Designing a minibinder against a Paraburkholderia PIN family toxin

An arginine projected from one of the target's helices, beside a stretch of alanines and leucines, giving the site a charged edge and a nonpolar floor. The target was a putative PIN family toxin from a Paraburkholderia toxin-antitoxin system. Nothing was measured at the bench, so all structures and effects on binding are computed predictions.

Target sequence: MTGFQPQPSSAALSVVLDSNVWLDILVFDDPHTRPIRAALESGALRALIDARCLAELTHVLDYPHLAQRGVEKADALASVSRLADLIVQPALPDDARPLPLCRDRDDQKFLELARASGAAWLVSKDRAVLKLAKRMARDFGFRVATPGAFIDETGLAAAQSACA

Starting binder, 67 residues: SPEYEREVEELQAHMLRVIDEFYDYRKEKGLAGDPRLGPGFDPVAEQHYEKELAEIHRRLAALAAAQ

Co-folded model of the target and the binder:
């Protein structure tokens, strides 16, 4: 296998991030998620977001305990617009295979986005989402993992060394 | 350029207004998390907001590429 495929790096590793992972990157600058941020900046990851997920994130940024951390909502939104592709989801066909329901109903939209966008990964810290990981991989073709597991499995920390 | 910065600011302000309208629409219609699970789900309305946001995003990307 030759292994060099110019197209894969520009769209190779598509990912959906739940809102808490976005907040770790945008508001908290969490060292644990810095390899993800670096990969988004370099283009090694292609983040995908839709209107519902963007609306939630934008609204959460207005929460007082997040707003007081000094990140301007407009700046955070500009970062998301730069780092992610905004996806318009097609209407589901009548015979579409139903996704399993997540016990945390607020997180169902991330599963639907990952399916509809063809993302390779959904990165989430939510236990209810993570419990569905095996079924998502088996039946719907995308992986679900915590940020740490995602970074380990994709080798993002090693790729980041080029940014010294 | 001052013209580029003004256009970006106007598009970002427009995007925020559309996001706020969409959020308010979903809240007013009793949609919880995934709109497809709520009793007030209307796919035509959802598509309208999605397309409007995608167009604003596309225009922002086009402006950035022209720099």
């Amino acid at each position: 296998m030759t292994g060099f495929q110019p197209q894969p790096s520009s769209a190779a590793l598509s990912v959906v991030l739940d809102s808490n992972v976005w907040l770790d990157i945008l508001v908290f600058d969490d060292p644990h998620t810095r390899p993800i941020r670096a990969a988004l900046e370099s283009g090694a990851l292609r983040a995908l977001i839709d209107a519902r997920c963007l609306a939630e994130l934008t609204h959460v940024l207005d929460y007082p305990h997040l707003a007081q951390r000094g990140v301007e909502k407009a700046d955070a939104l500009a970062s998301v617009s730069r780092l992610a592709d905004l996806i318009v989801q097609p209407a589901l066909p009548d015979d579409a295979r139903p996704l399993p329901l997540c016990r945390d109903r607020d997180d169902q939209k991330f599963l639907e986005l990952a399916r509809a966008s063809g993302a390779a990964w959904l990165v989430s810290k939510d236990r209810a989402v993570l419990k569905l990981a095996k079924r998502m991989a088996r039946d719907f073709g995308f992986r679900v993992a915590t940020p740490g597991a995602f970074i380990d499995e994709t080798g993002l920390a090693a790729a980041q060394s080029a940014c010294a | 350029s001052p013209e580029y910065e003004r256009e970006v600011e106007e598009l970002q302000a427009h995007m925020l207004r559309v996001i706020d309208e969409f959020y308010d629409y979903r809240k007013e219609k009793g949609l919880a998390g995934d709109p497809r699970l709520g009793p007030g789900f209307d796919p035509v309305a959802e598509q309208h907001y999605e397309k409007e946001l995608a167009e604003i995003h596309r225009r922002l990307a086009a402006l950035a590429a022209a720099q």

The binder had two helices joined by a loop. Its first helix laid I19 against target L54, A55, T58 and L77, with F22 beside the arginine, target R52. Its second helix reached target A51, S81, L86 and V88. All substitutions below were in the binder, and each variant was compared with the baseline, the best design up to that point.

1. F22→Y + R36→V + E50→W had a strongly negative predicted effect. In the binder's loop, R36 had formed a salt bridge with target E112 and a hydrogen bond with target Q89, whereas valine only grazed target R52. The new aromatic side chains kept their predecessors' packing partners, and the loss could not be assigned to any one substitution.

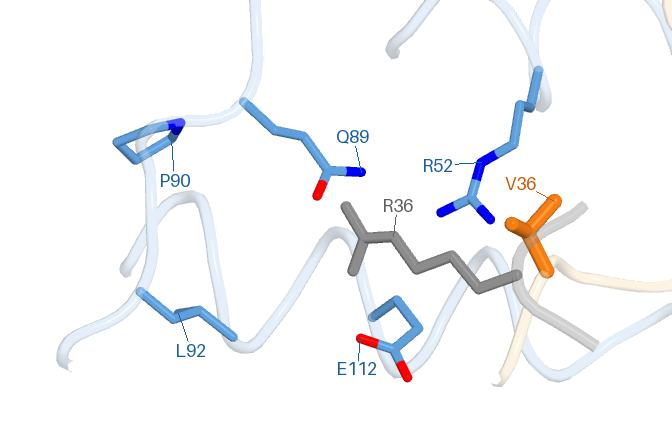
R36→V near target R52, Q89 and E112, with the old side chain gray, the new one orange and target residues blue. In every panel, a dashed line is a polar contact in that particular model; the discussion ignores those that don't recur across predictions.

2. For Q12→L + E50→D + L53→E, the predicted effect was sharply negative. The binder could no longer be placed reliably. Its L53 had rested on target A51, and putting a carboxylate against that methyl group may have been costly.

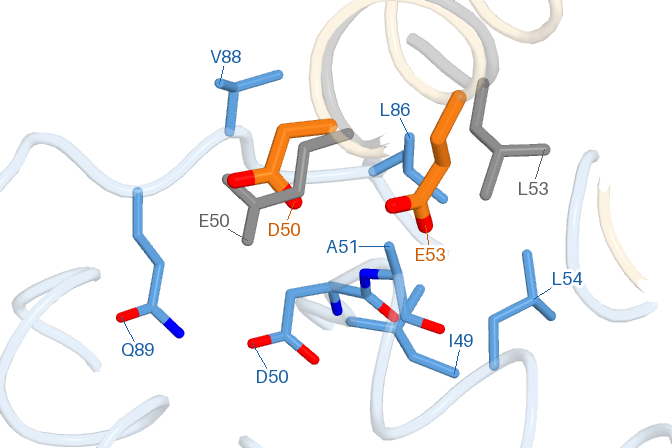
L53→E and E50→D, overlaid on the baseline pose, near target D50, A51 and V88.

3. D20→T + G33→E + E50→Q also gave a large negative predicted effect. Glutamine removed a charge that had sat near target D50, yet no dependable complex emerged. Binder D20 and G33 had made only marginal contacts, which left the result unexplained.

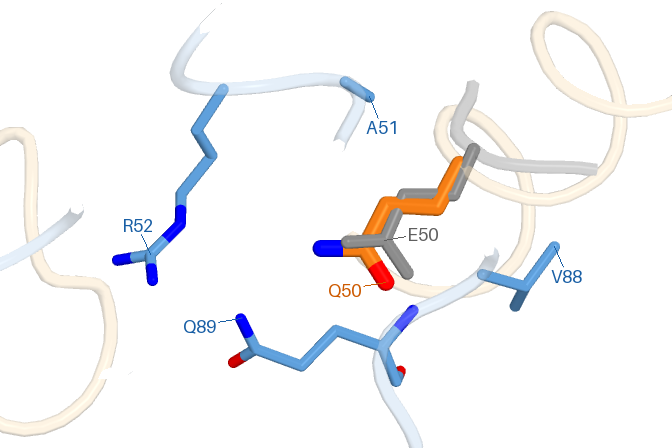
E50→Q beside target A51, R52 and V88.

4. The predicted effect of F22→L + P35→S + R36→L was strongly negative. The binder gave up both the ring covering target A51, R52 and A55 and its polar links to target Q89 and E112. Leucine may have been too small to replace that ring, but the new arrangement was too uncertain to tell.

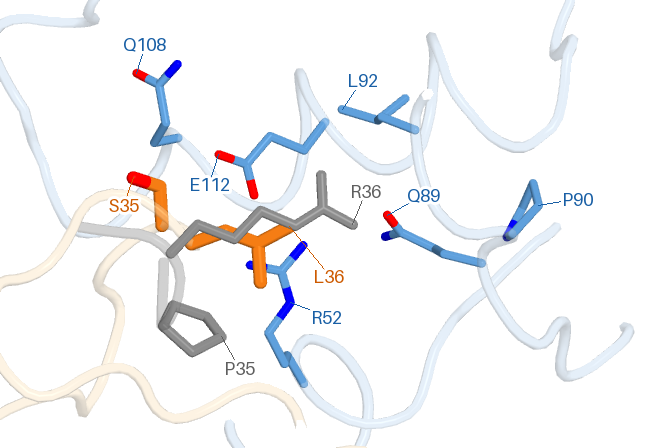
R36→L and P35→S near target R52, Q89 and E112.

5. L16→Y + E50→D + K51→S came out heavily negative in the prediction, with no trustworthy binding geometry. Binder L16 had lain against target L77, and binder E50 against target A51 and V88. The shorter aspartate may have covered that nonpolar surface less well, though it was not tested alone.

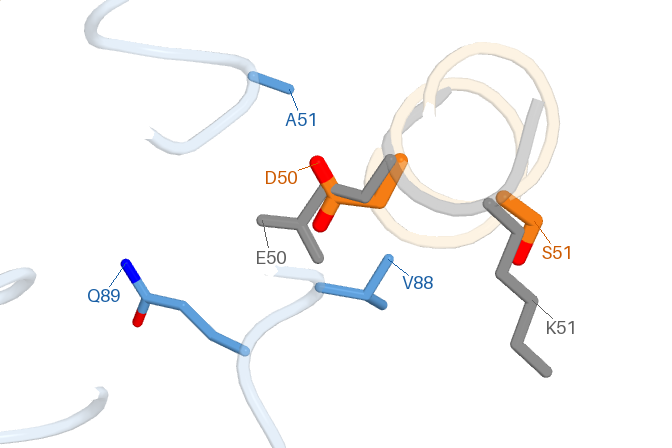
E50→D and K51→S beside target A51, V88 and Q89.

6. With Q12→E + I19→L + H57→E, the predicted effect was large and negative, and the docking became uncertain. Binder I19 had occupied the middle of the nonpolar floor, where different branching could spoil the fit. Binder H57 had leaned on target S81 and L86, neither of which offered a positive charge for glutamate.

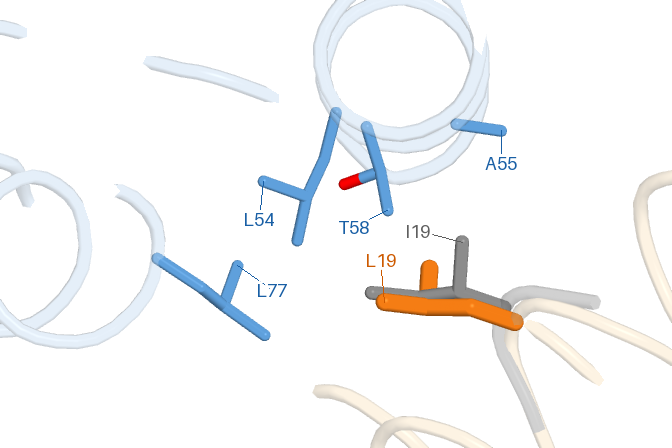
I19→L, overlaid on the baseline pose, among target L54, A55, T58 and L77.

7. M15→H + Y23→H + E50→Y was predicted to have a strongly negative effect. Binder Y23 had both rested against and hydrogen-bonded to target H59, while binder M15 had met target L77. Histidine plausibly lacked the reach for the first role and the nonpolar character for the second, though no reliable structure was available to check.

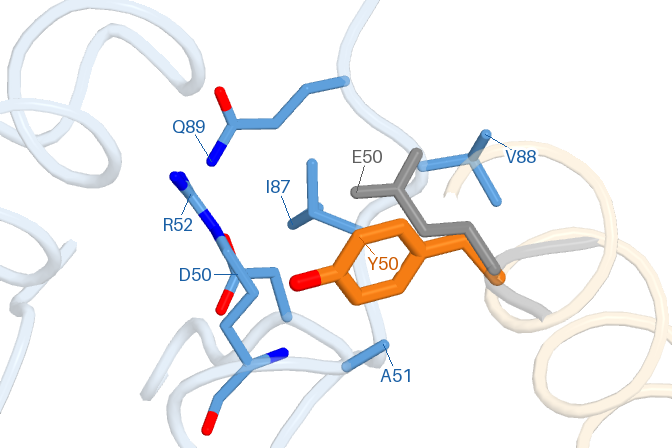
E50→Y, overlaid on the baseline pose, near target D50, A51 and V88.

8. A large negative predicted effect followed Q12→A + K29→R + D34→N. Binder D34 had touched target Q108 while sitting close to the like charge of target E112. Asparagine removed that repulsion, and the other positions had contributed little contact, so the old interface did not explain why the binder lost its defined placement.

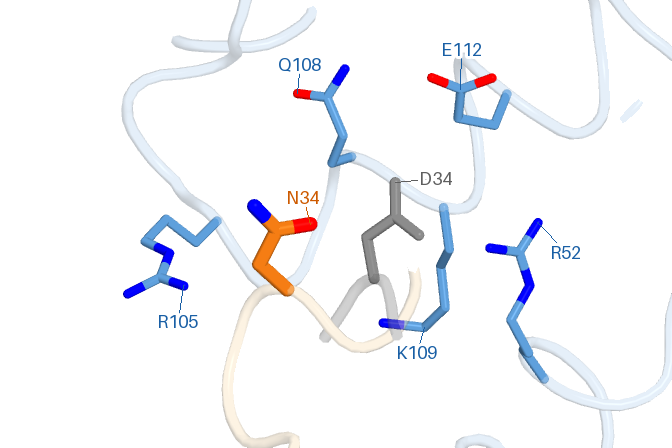
D34→N, overlaid on the baseline pose, near target R52, Q108 and E112.

9. I19→M + D20→E + R36→F was sharply negative in its predicted effect and left the complex unresolved. Flexible methionine may have filled the space by target L54 and A55 less snugly than isoleucine. Phenylalanine also could not keep the salt bridge to target E112.

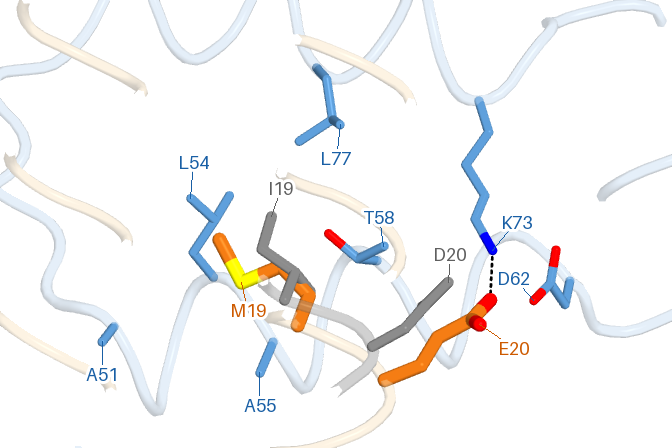
I19→M and D20→E near target L54, T58, K73 and L77.

10. The prediction for L37→R + E50→R + H57→N was strongly negative, without a credible docked structure. Arginine at binder position 50 could have repelled target R52, and asparagine offered less surface than histidine to target S81 and L86. Both explanations were inferences from the baseline.

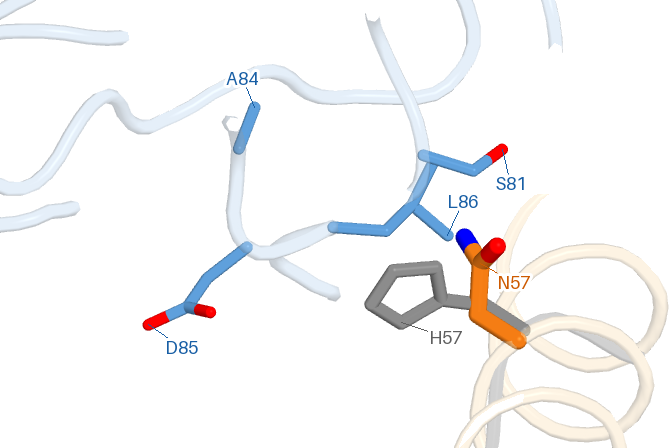
H57→N, overlaid on the baseline pose, beside target S81, A84, D85 and L86.

11. L16→F + D34→E + P35→A had a large negative predicted effect. Binder F16 reached target A74 as well as L77, and the backbone of binder E34 hydrogen-bonded to target R52. The salt bridge from binder R36 to target E112 disappeared, but these mixed changes did not clearly account for so large a drop.

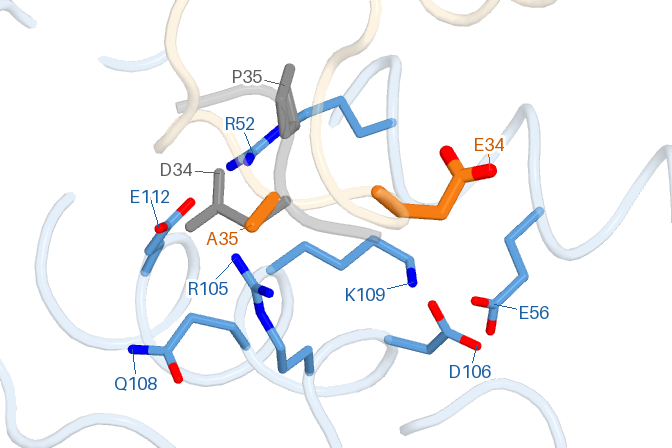
D34→E and P35→A near target R52, Q108 and E112.

12. For F22→G + E46→P + A54→L, the predicted effect was heavily negative, and the binder's position was indeterminate. Glycine stripped away the ring that had covered target A51, R52 and A55. Glycine and proline also tend to destabilize helices, and here one landed in each binder helix.

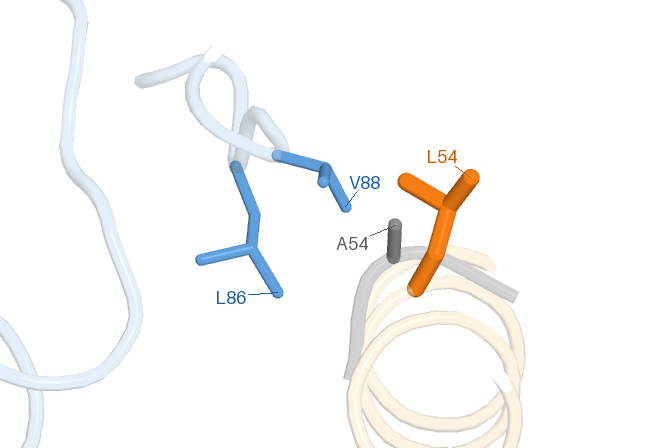
A54→L beside target L86 and V88.

13. D34→G + L37→Q + A64→Q had a positive predicted effect and became the baseline. Binder G34 made a backbone hydrogen bond to target R52, binder Q37 had no steady partner, and binder Q64 brushed target R82. Binder R36 exchanged its earlier polar links for packing against target R52 and a backbone hydrogen bond with target E112, while binder H57 bonded to the backbone of target A84. Removing a charge while freeing the backbone may have let the loop settle, a combination that neither asparagine nor glutamate at position 34 had offered.

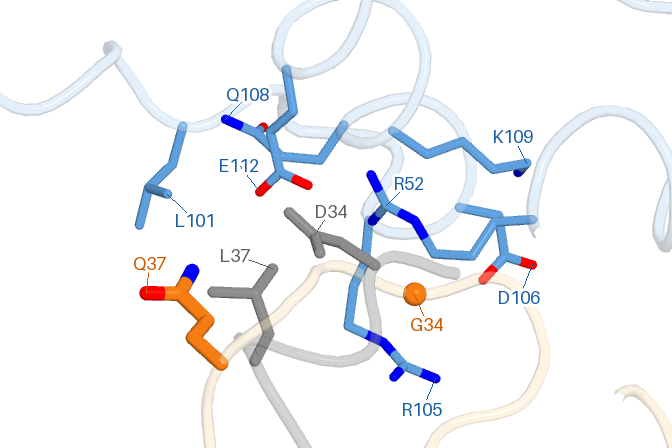
D34→G and L37→Q near target R52, L101, Q108 and E112.

14. The predicted effect of R36→Q + L53→I + A54→D was roughly neutral, so the baseline stayed. Binder Q36 kept the backbone hydrogen bond with target E112, suggesting that arginine was dispensable there. Binder I53 loosened its contact with target A51 and the bond to target A84 was lost, perhaps offset by binder D54 meeting target V88 and binder D20 pairing with target K73.

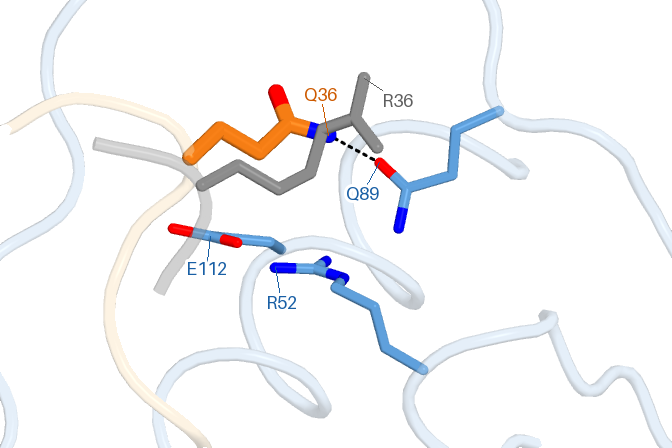
R36→Q near target R52, Q89 and E112.

15. I19→L + P35→R + H57→E produced a strongly negative predicted effect and no convincing complex. Binder P35 had rested on target R105, so arginine there risked repulsion. The other substitutions had also appeared together in variant 6, which cast further suspicion on the pair without separating them.

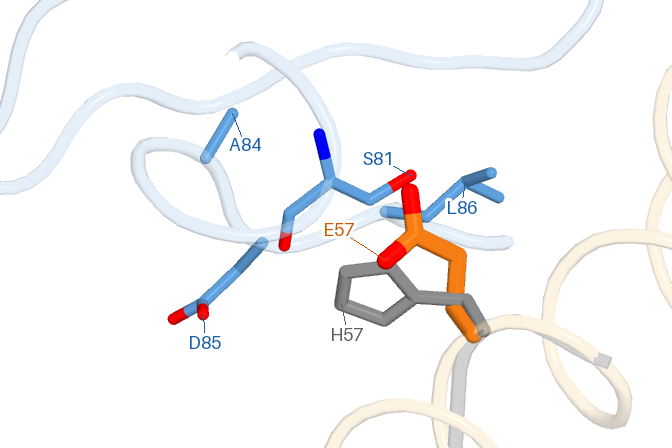
H57→E, overlaid on the baseline pose, beside target S81, A84, D85 and L86.

16. With M15→F + R36→V + K51→I, the predicted effect was positive, and all three were carried forward. Binder F15 pressed against target L54 and L86, where methionine had only skimmed target L54 and S81. Binder V36 lay against target R52, K109 and E112, while binder I51 eased away from target V88. Salt bridges formed from binder E46 and E50 to target R52 and from binder D20 to target K73, although binder G34 lost its hydrogen bond. R36→V had also been in variant 1, so its value probably depended on the surrounding substitutions.

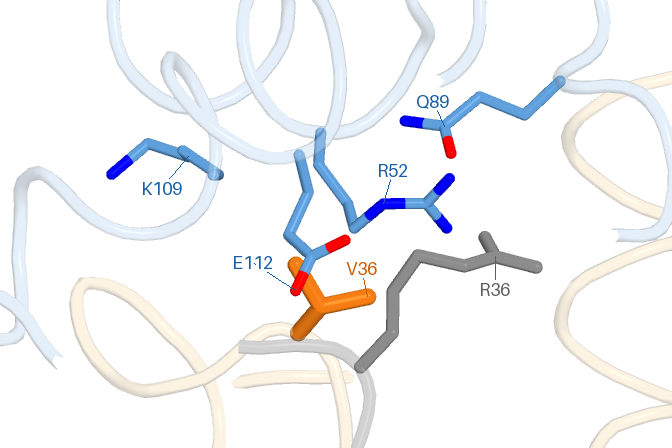
R36→V among target R52, Q89, K109 and E112.

17. Q12→N + L16→N + P35→L was strongly negative in the prediction, leaving the binding mode in doubt. Binder L16 had covered target A74 and L77. Asparagine, polar and a poor helix former, probably suited that patch badly.

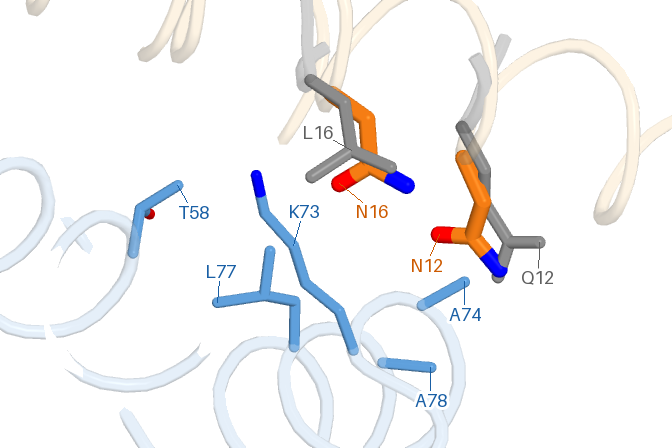
L16→N and Q12→N near target A74, L77 and A78.

18. F15→I + F22→Y + H57→F gave a positive predicted effect and became the baseline. Binder F57 gave up histidine's hydrogen bonds to the target backbone but spread across target L54, V80, S81, A84, D85 and L86, suggesting that this patch favored nonpolar coverage. Binder I15 shifted to target L77, and binder Y22 added target A55 to A51 and R52. Elsewhere, binder Q12 bonded to the backbone of target A74, while the salt bridge to target K73 and binder V36's contacts with target K109 and E112 were lost. No substitution could be credited alone.

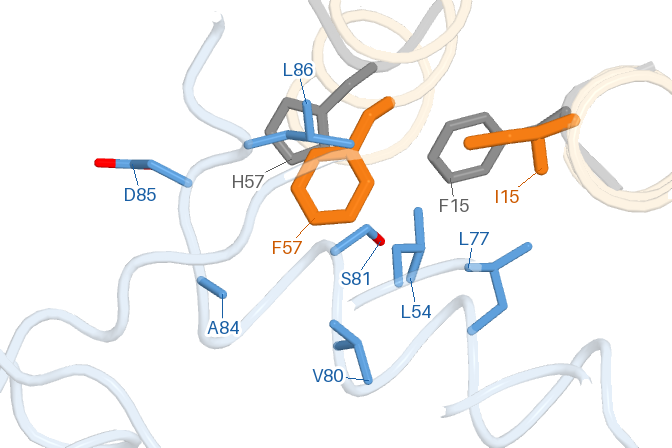
H57→F and F15→I among target L54, L77, V80, S81 and L86.

Variant 18 was the best design overall, predicted to be far better than the start and modelled with a confident interface. Its net substitutions were M15→I + F22→Y + D34→G + R36→V + L37→Q + K51→I + H57→F + A64→Q.

Final binder: SPEYEREVEELQAHILRVIDEYYDYRKEKGLAGGPVQGPGFDPVAEQHYEIELAEIFRRLAALQAAQ

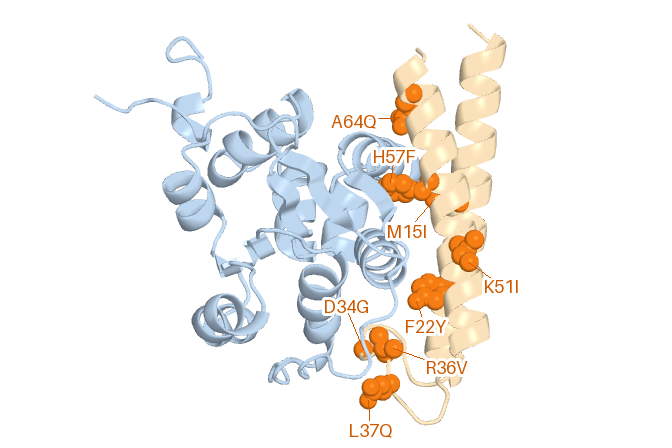
The final complex, with the target pale blue, the binder pale orange and side chains that differ from the start as orange spheres.

The predictions favored a binder whose first helix covered the target's nonpolar floor: I15 and L16 on target L77, and the branched I19 among target L54, A55, T58 and L77. They also favored an aromatic ring at binder position 22 over target A51 and R52, with binder Y23 reaching target H59. On the second helix, the preferred design set F57 on the patch around target V80 and L86, L53 on target A51 and E50 against target V88, while Q64 hydrogen-bonded to target A78 and S81. Near target R52, a loop with glycine at 34 and valine at 36 fared well without a salt bridge to target E112.

The predictions disfavored variants with small polar or acidic residues at binder positions 16, 53 or 57, loss of the ring at 22, or replacement of I19, Y23 or E50. Because the substitutions always came in groups, each of these is a caution rather than a separately established rule.